Side-chain substitutions in a minibinder against a cyanobacterial DUF1997 protein

The starting design was a 63-residue minibinder that laid two helices against a DUF1997 domain-containing protein from Cyanophyceae. All structures were computer models, and effects on binding were predicted from them, not measured.

Target: MNTQFVASQSVEITVPEEPVPIQHYLRQPQRLVHAIADPNLIKPISQERYQLQLRPLNFLSLTFQPTVTLKVWADADGTVHLSSVGCEIRGLDYINQRFALDLKGKLYPVQNDGVTQLKGKADLKVNVDIPLPFSLTPRPILETTGNSLLKSVLLRIKQRLMHQLLLDYRHWANQDAPILIQAQATEAFTAKG

Starting design: DEEEEEEIIKFVRKILKQLKKQAKKFKKKGEDEDELNQIISFAVLLQAVLSFLKKNKDDEEEQ

The predicted pose of the binder on its target:
């Protein structure tokens, strides 16, 4: 039985005053990806695409590695977007036909009474084939369990974001930003042609 | 709440135990490979979620 589970989470982060505005920090997709996931588990694929690999896992004698490909970009109004563009379980090919994962998020700065805040929202949807007899579970129990489990995933991401983003921003704005801002300006004007 | 989350994780761990037992039974009987693959697929997805949450039994024992 194919079943869809869903969860959503919102976040508001008060941004401290730093020498460089948060808007410049948000234009660095790599730093934002590292704010939500362990940098050691992230492999950059391209400018906007990052592959998140969990540690290899075992079920009985089988070894598998969950892998999610994320696209992260900033639009013209300063909103940062994240979308899952691929998800697979490496090591077990037949699994990839039995589930789908759709993660979408956004994060943007707002000014409110002289205070800068980051506001964000994430939506997670998972479709999965549930085998017998677990597919016979009463629907309210099935939905509550699955949706709450996805909520825990989003809360873990939110907790890491709230902690790591501000630490990284403060470090960057005080130590790395003068060099990085010059490099970004150069790259933005460097014609790829 | 934190206590509600722990109850759900406890329930998921029970499901994983049952899925392991069912997978072993299907292997021994040589039953439909498609049913075995369904069981394994669901089990590894649950295990992946628990690993992400650092709620695998191995992760807790390493603390």
């Amino acid at each position: 039985m194919n079943t869809q589970f869903v969860a959503s989470q919102s976040v508001e982060i008060t941004v401290p005053e730093e020498p460089v505005p948060i808007q410049h920090y948000l234009r660095q997709p790599q730093r934002l990806v590292h704010a939500i996931a362990d940098p050691n588990l992230i492999k950059p694929i391209s400018q906007e695409r990052y592959q998140l690999q969990l540690r290899p896992l075992n079920f009985l004698s089988l070894t598998f590695q969950p892998t999610v490909t994320l696209k992260v970009w900033a639009d013209a109004d300063g909103t940062v977007h994240l979308s899952s563009v691929g998800c697979e379980i490496r090591g077990l090919d037949y699994i990839n036909q039995r589930f789908a994962l759709d993660l979408k998020g956004k994060l943007y700065p707002v000014q409110n009474d002289g205070v800068t805040q980051l506001k964000g929202k994430a939506d997670l949807k998972v479709n999965v084939d549930i085998p017998l007899p677990f597919s016979l579970t009463p629907r309210p129990i099935l939905e509550t369990t699955g949706n709450s489990l996805l909520k825990s995933v989003l809360l873990r991401i939110k907790q890491r974001l709230m902690h790591q983003l501000l630490l990284d921003y403060r470090h960057w704005a005080n130590q790395d930003a003068p060099i990085l801002i010059q490099a970004q300006a150069t790259e933005a004007f460097t014609a790829k042609g | 709440d934190e206590e509600e989350e722990e109850e759900i994780i406890k329930f998921v761990r029970k499901i994983l135990k049952q899925l392991k037992k069912q997978a072993k039974k299907f292997k021994k009987k040589g039953e439909d490979e498609d049913e075995l693959n369904q069981i394994i697929s669901f089990a590894v997805l649950l295990q992946a979620v628990l690993s992400f949450l650092k709620k695998n039994k191995d992760d807790e024992e390493e603390q």

The first helix lay along target Thr145 to Ser152 and reached Phe134, Phe59 and Leu60. The second set Phe42, Val44, Leu45 and Phe52 against a largely hydrophobic surface of strands and helices. Each variant was compared with the reference, the best design up to that point.

The first variant combined I15V and Q47H. Binder Ile15 had packed on target Phe134, while Gln47 had touched Phe64 and hydrogen-bonded to the Asn58 backbone. The pair was predicted to reduce affinity and was dropped. Val15 still met Phe134, and His47 shifted to Leu57 and the Pro56 backbone. Either the smaller valine or the rearranged polar contact may have been responsible.

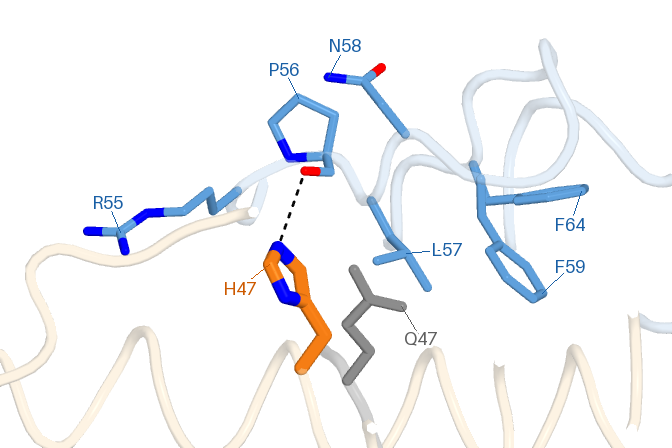
Q47H beside target Pro56, Leu57, Asn58 and Phe64, with the old side chain gray, the new one orange and target residues blue. The close-ups each come from a single predicted structure, whose polar contacts are dashed; some don't hold up in repeat predictions, and the text doesn't count them.

Next came F11M and K55R. Binder Phe11 had rested on target Thr145, and Lys55 had no lasting contact. One would expect this variant to bind about as tightly as the reference, which stayed. Met11 only grazed Thr145 and Arg55 found no partner, suggesting that the aromatic contact contributed little.

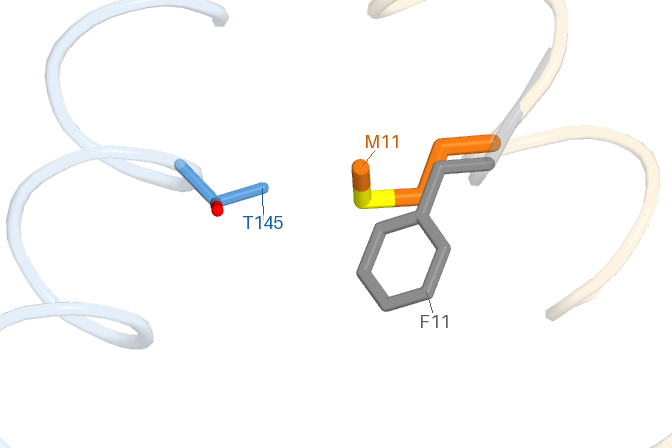
F11M near target Thr145.

A43G and L53I altered the second helix, where Ala43 had touched target Phe59 and Leu53 had packed on Ser152, Val153 and Arg156. With both introduced, the design became a tighter predicted binder and the new reference. Gly43 hardly reached Phe59, but binder Leu16 now did. Ile53 kept Ser152, Val153 and a backbone hydrogen bond to Arg156. The smaller glycine or the branched isoleucine may have let the helices settle better.

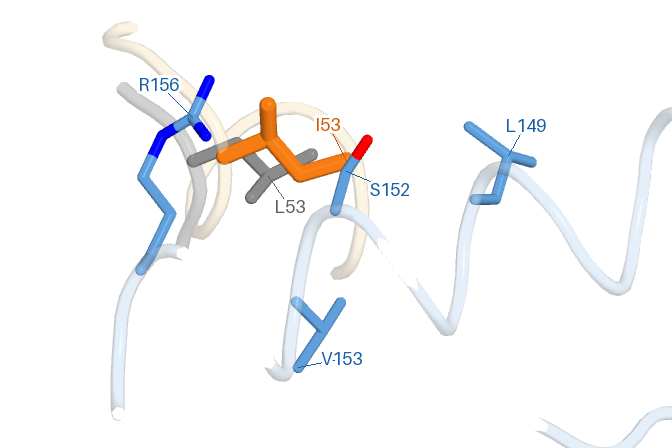
L53I among target Ser152, Val153 and Arg156.

V49L and K55E changed binder Val49, which had lain on target Leu149, and the unengaged Lys55. The models showed steady binding, so neither was kept. Leu49 additionally reached Leu150 and Val153, and Glu55 formed a salt bridge with target Arg55. Hydrogen bonds lost by binder Gln38 may have offset these gains.

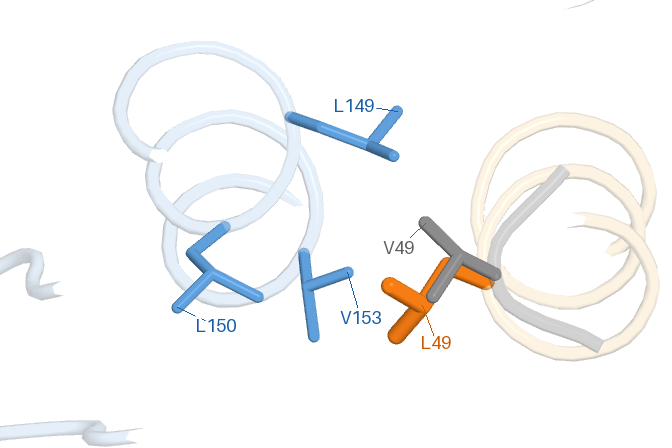
V49L beside target Leu149, Leu150 and Val153.

In the variant with K20E and A48T, binder Lys20 had packed on target Phe59 and Leu60, and Ala48 had brushed Leu57, Phe64 and Pro66. Predicted binding was weaker, and the reference stood. Glu20 kept the same partners and Thr48 pressed on Pro66. A threonine hydroxyl may have been unwelcome among such nonpolar neighbors, although the charge reversal could also have mattered.

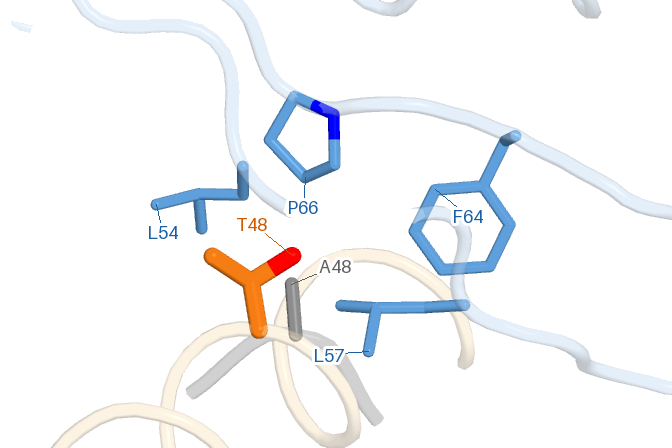
A48T near target Leu57, Phe64 and Pro66.

D59Y and E60L replaced acidic residues near the binder's C-terminus. Asp59 had grazed target Asn58, and Glu60 had formed a salt bridge with Arg55. The pair was predicted to enhance affinity, and both joined the reference. Tyr59 packed on target Arg160 and Gln164, hydrogen-bonding to the latter, while binder Leu60 lay on Gln159. Long polar side chains offer nonpolar stems, and covering these probably outweighed the lost salt bridge.

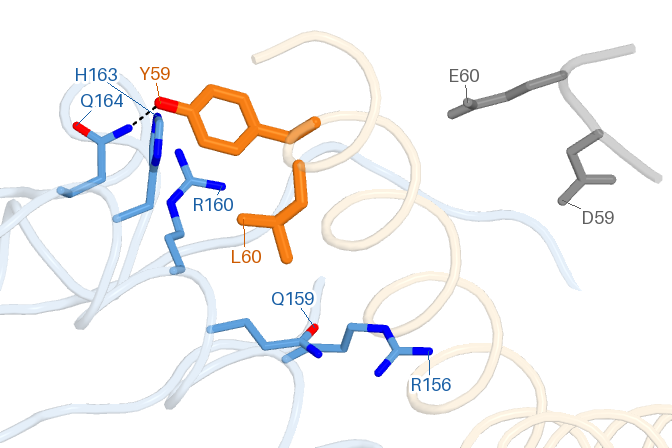
D59Y and E60L near target Gln159, Arg160 and Gln164, with the old binder laid onto the new pose.

E5I and Q38S followed. Binder Glu5 had hydrogen-bonded to target Ser152 and paired with Arg156, while Gln38 had packed on Pro131. One would expect weaker binding from this variant, and it was discarded. Ile5 touched Leu155 and Arg156, and Ser38 made only glancing contacts. Binder Glu2 took over the salt bridge, but apparently did not make up for the losses.

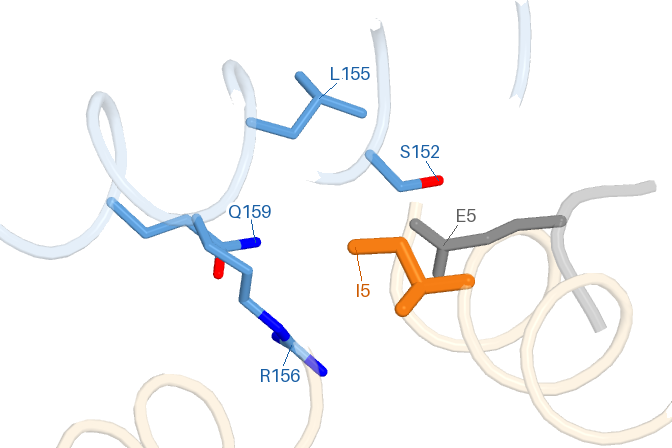
E5I beside target Ser152, Leu155 and Arg156.

I8F and K24A both lay in the first helix, where Ile8 had touched target Thr145 and Ser148, and Lys24 had touched Leu60. Once they were introduced, the design became a much weaker predicted binder, so the reference remained. Phe8 moved toward Thr137 and Ile141 while retaining Thr145, and Ala24 lost contact. The bulky ring may have displaced the helix just as its far end lost support.

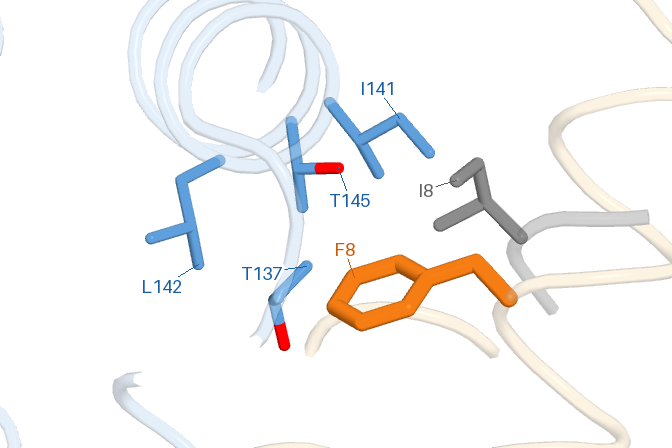
I8F near target Thr137, Ile141 and Thr145, with the old binder laid onto the new pose.

Q22L was then paired with V49L. Binder Gln22 had skimmed target Leu132 to Phe134, and Val49 had packed on Leu149. Modelled binding held steady, and the reference was retained. Leu22 stayed peripheral. Leu49 added Leu150, but binder Leu45 lost Ile89, Ile95 and Phe99, so the extra bulk seemed to redistribute packing without improving it.

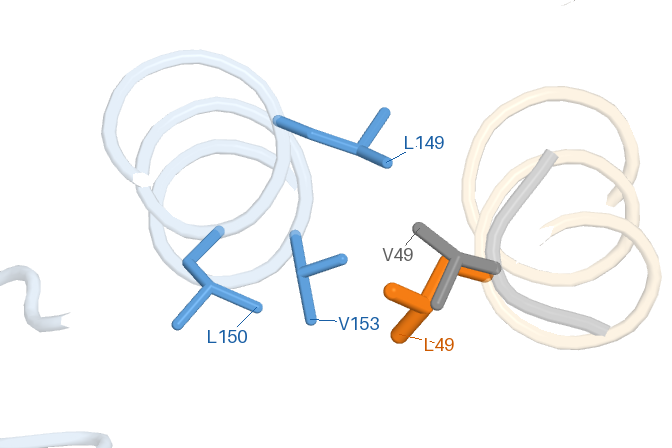
V49L against target Leu149 and Leu150.

I53Q and L60K made two binder positions polar. Ile53 had covered target Ser152 and Val153, and Leu60 had rested on Gln159. Predicted binding was far weaker, and both were rejected. Gln53 hydrogen-bonded to Ser152 but left Val153, while Lys60 made no stable contact. Lost nonpolar packing was a likely cause, perhaps compounded by placing lysine near an arginine-bearing target helix.

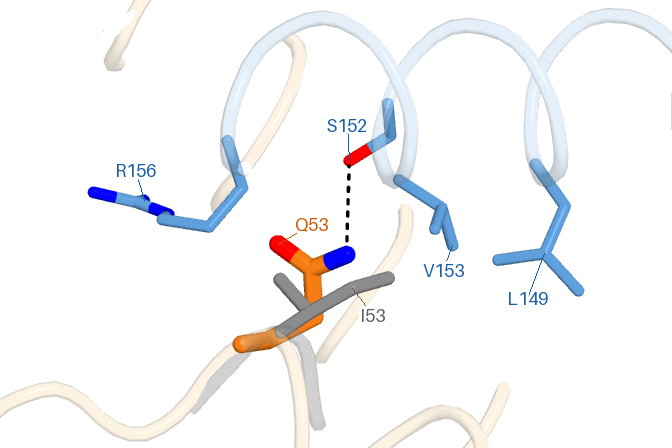
I53Q near target Ser152 and Val153.

With K20Y and F52Q, the binder gave up Lys20, on target Phe59 and Leu60, and Phe52, on Val153 and Ile157. This was predicted to reduce affinity and was not carried forward. Tyr20 kept the lysine's partners, whereas Gln52 touched only Leu54. An amide was probably a poor replacement for a ring on that hydrophobic patch, though the tyrosine's effect could not be separated.

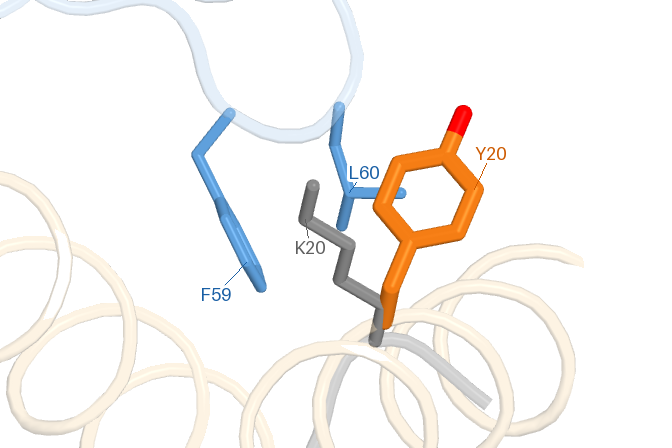
K20Y beside target Phe59 and Leu60.

I53Y and K57A came next. Binder Ile53 had packed on target Ser152 and Val153, and Lys57 had lain against Arg156 despite their like charges. One would expect this variant to bind much more weakly, so the reference held. Tyr53 packed broadly and hydrogen-bonded to Ser152 and the backbone of Leu149 and Val153, while Ala57 scarcely reached Arg156. These contacts did not readily explain so large a drop.

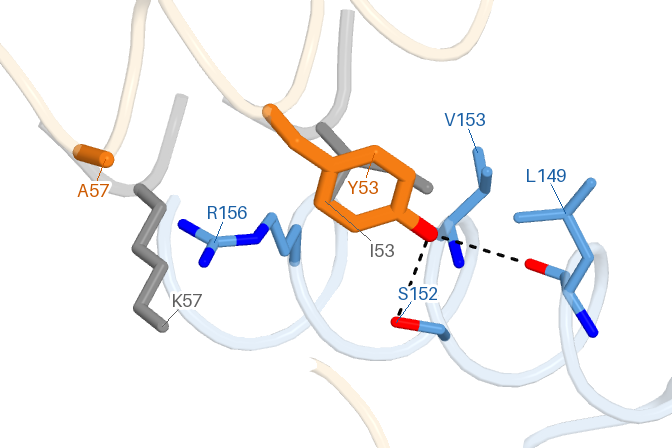
I53Y and K57A among target Leu149, Ser152, Val153 and Arg156.

E5K was combined with K24A. Binder Glu5 had engaged target Ser152 and Arg156, and Lys24 had packed on Leu60. The design became a far weaker predicted binder and was set aside. Neither new residue held a contact, and Lys5 was plausibly repelled by Arg156. K24A had now accompanied two large losses, which cast suspicion on it without isolating it.

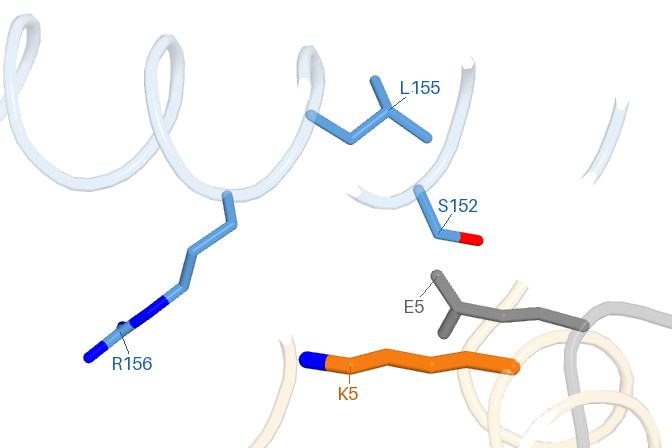
E5K near target Ser152 and Arg156.

L45V and L60F changed the size of two hydrophobic binder residues. Leu45 had nestled among target Ile89, Ile95, Phe99 and Val128, and Leu60 had touched Gln159. The models indicated looser binding, leaving the reference in place. Val45 reached only Phe99 and Val128, while Phe60 extended to Arg160 and His163. An underfilled pocket around the valine was a plausible explanation.

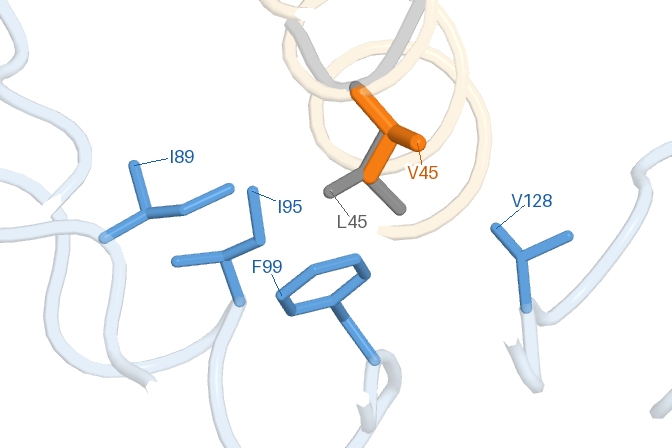
L45V among target Ile89, Ile95, Phe99 and Val128.

D34G and Q38E replaced binder Asp34, which had formed a salt bridge with target Arg98, and Gln38, which had touched Pro131. Predicted binding was about the same, and neither was adopted. Gly34 made no contact and Glu38 only brushed Arg98 and Pro131. The salt bridge may have been dispensable, or the nearby glutamate may have compensated.

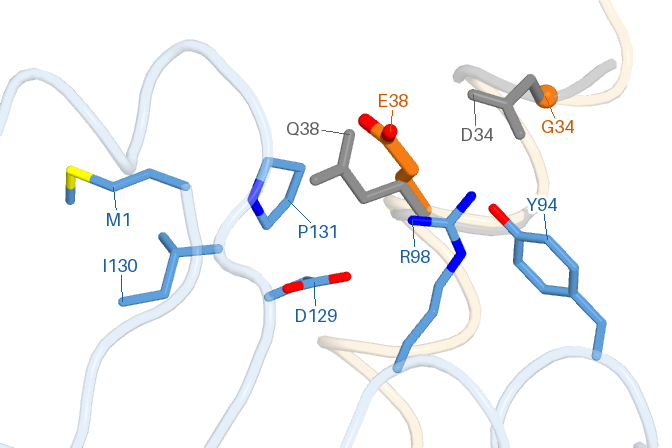
D34G and Q38E near target Arg98 and Pro131.

The best design overall carried A43G, L53I, D59Y and E60L. It had a confidently modelled interface and was predicted to bind more tightly than the start.

Final design: DEEEEEEIIKFVRKILKQLKKQAKKFKKKGEDEDELNQIISFGVLLQAVLSFIKKNKDYLEEQ

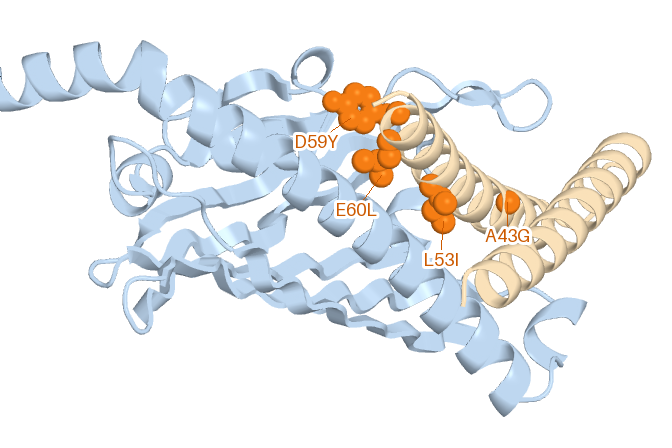
The final complex, with the target pale blue, the binder pale orange and side chains that differ from the start as orange spheres.

Because substitutions came in pairs, the lessons for single positions remained inferences. The predictions favored a hydrophobic core, with binder Phe42 and Val44 seated throughout, a full-length leucine at 45 against target Ile89, Ile95, Phe99 and Val128, and phenylalanine at 52 against Val153 and Ile157. Binder position 53 did best with isoleucine on target Ser152 and Val153, while Tyr59 and Leu60 extended the interface over target Gln159, Arg160 and Gln164. On the binder's first helix, the predictions favored glutamate at 5 facing target Arg156, isoleucine at 8, and lysines at 20 and 24 lying on target Leu60. Binder positions 11, 22, 49 and 55 tolerated the changes tried. They argued against shortening binder Leu45 or Lys24, placing an aromatic ring at 8 or 53, glutamine at 52 or 53, or lysine at 5 or 60.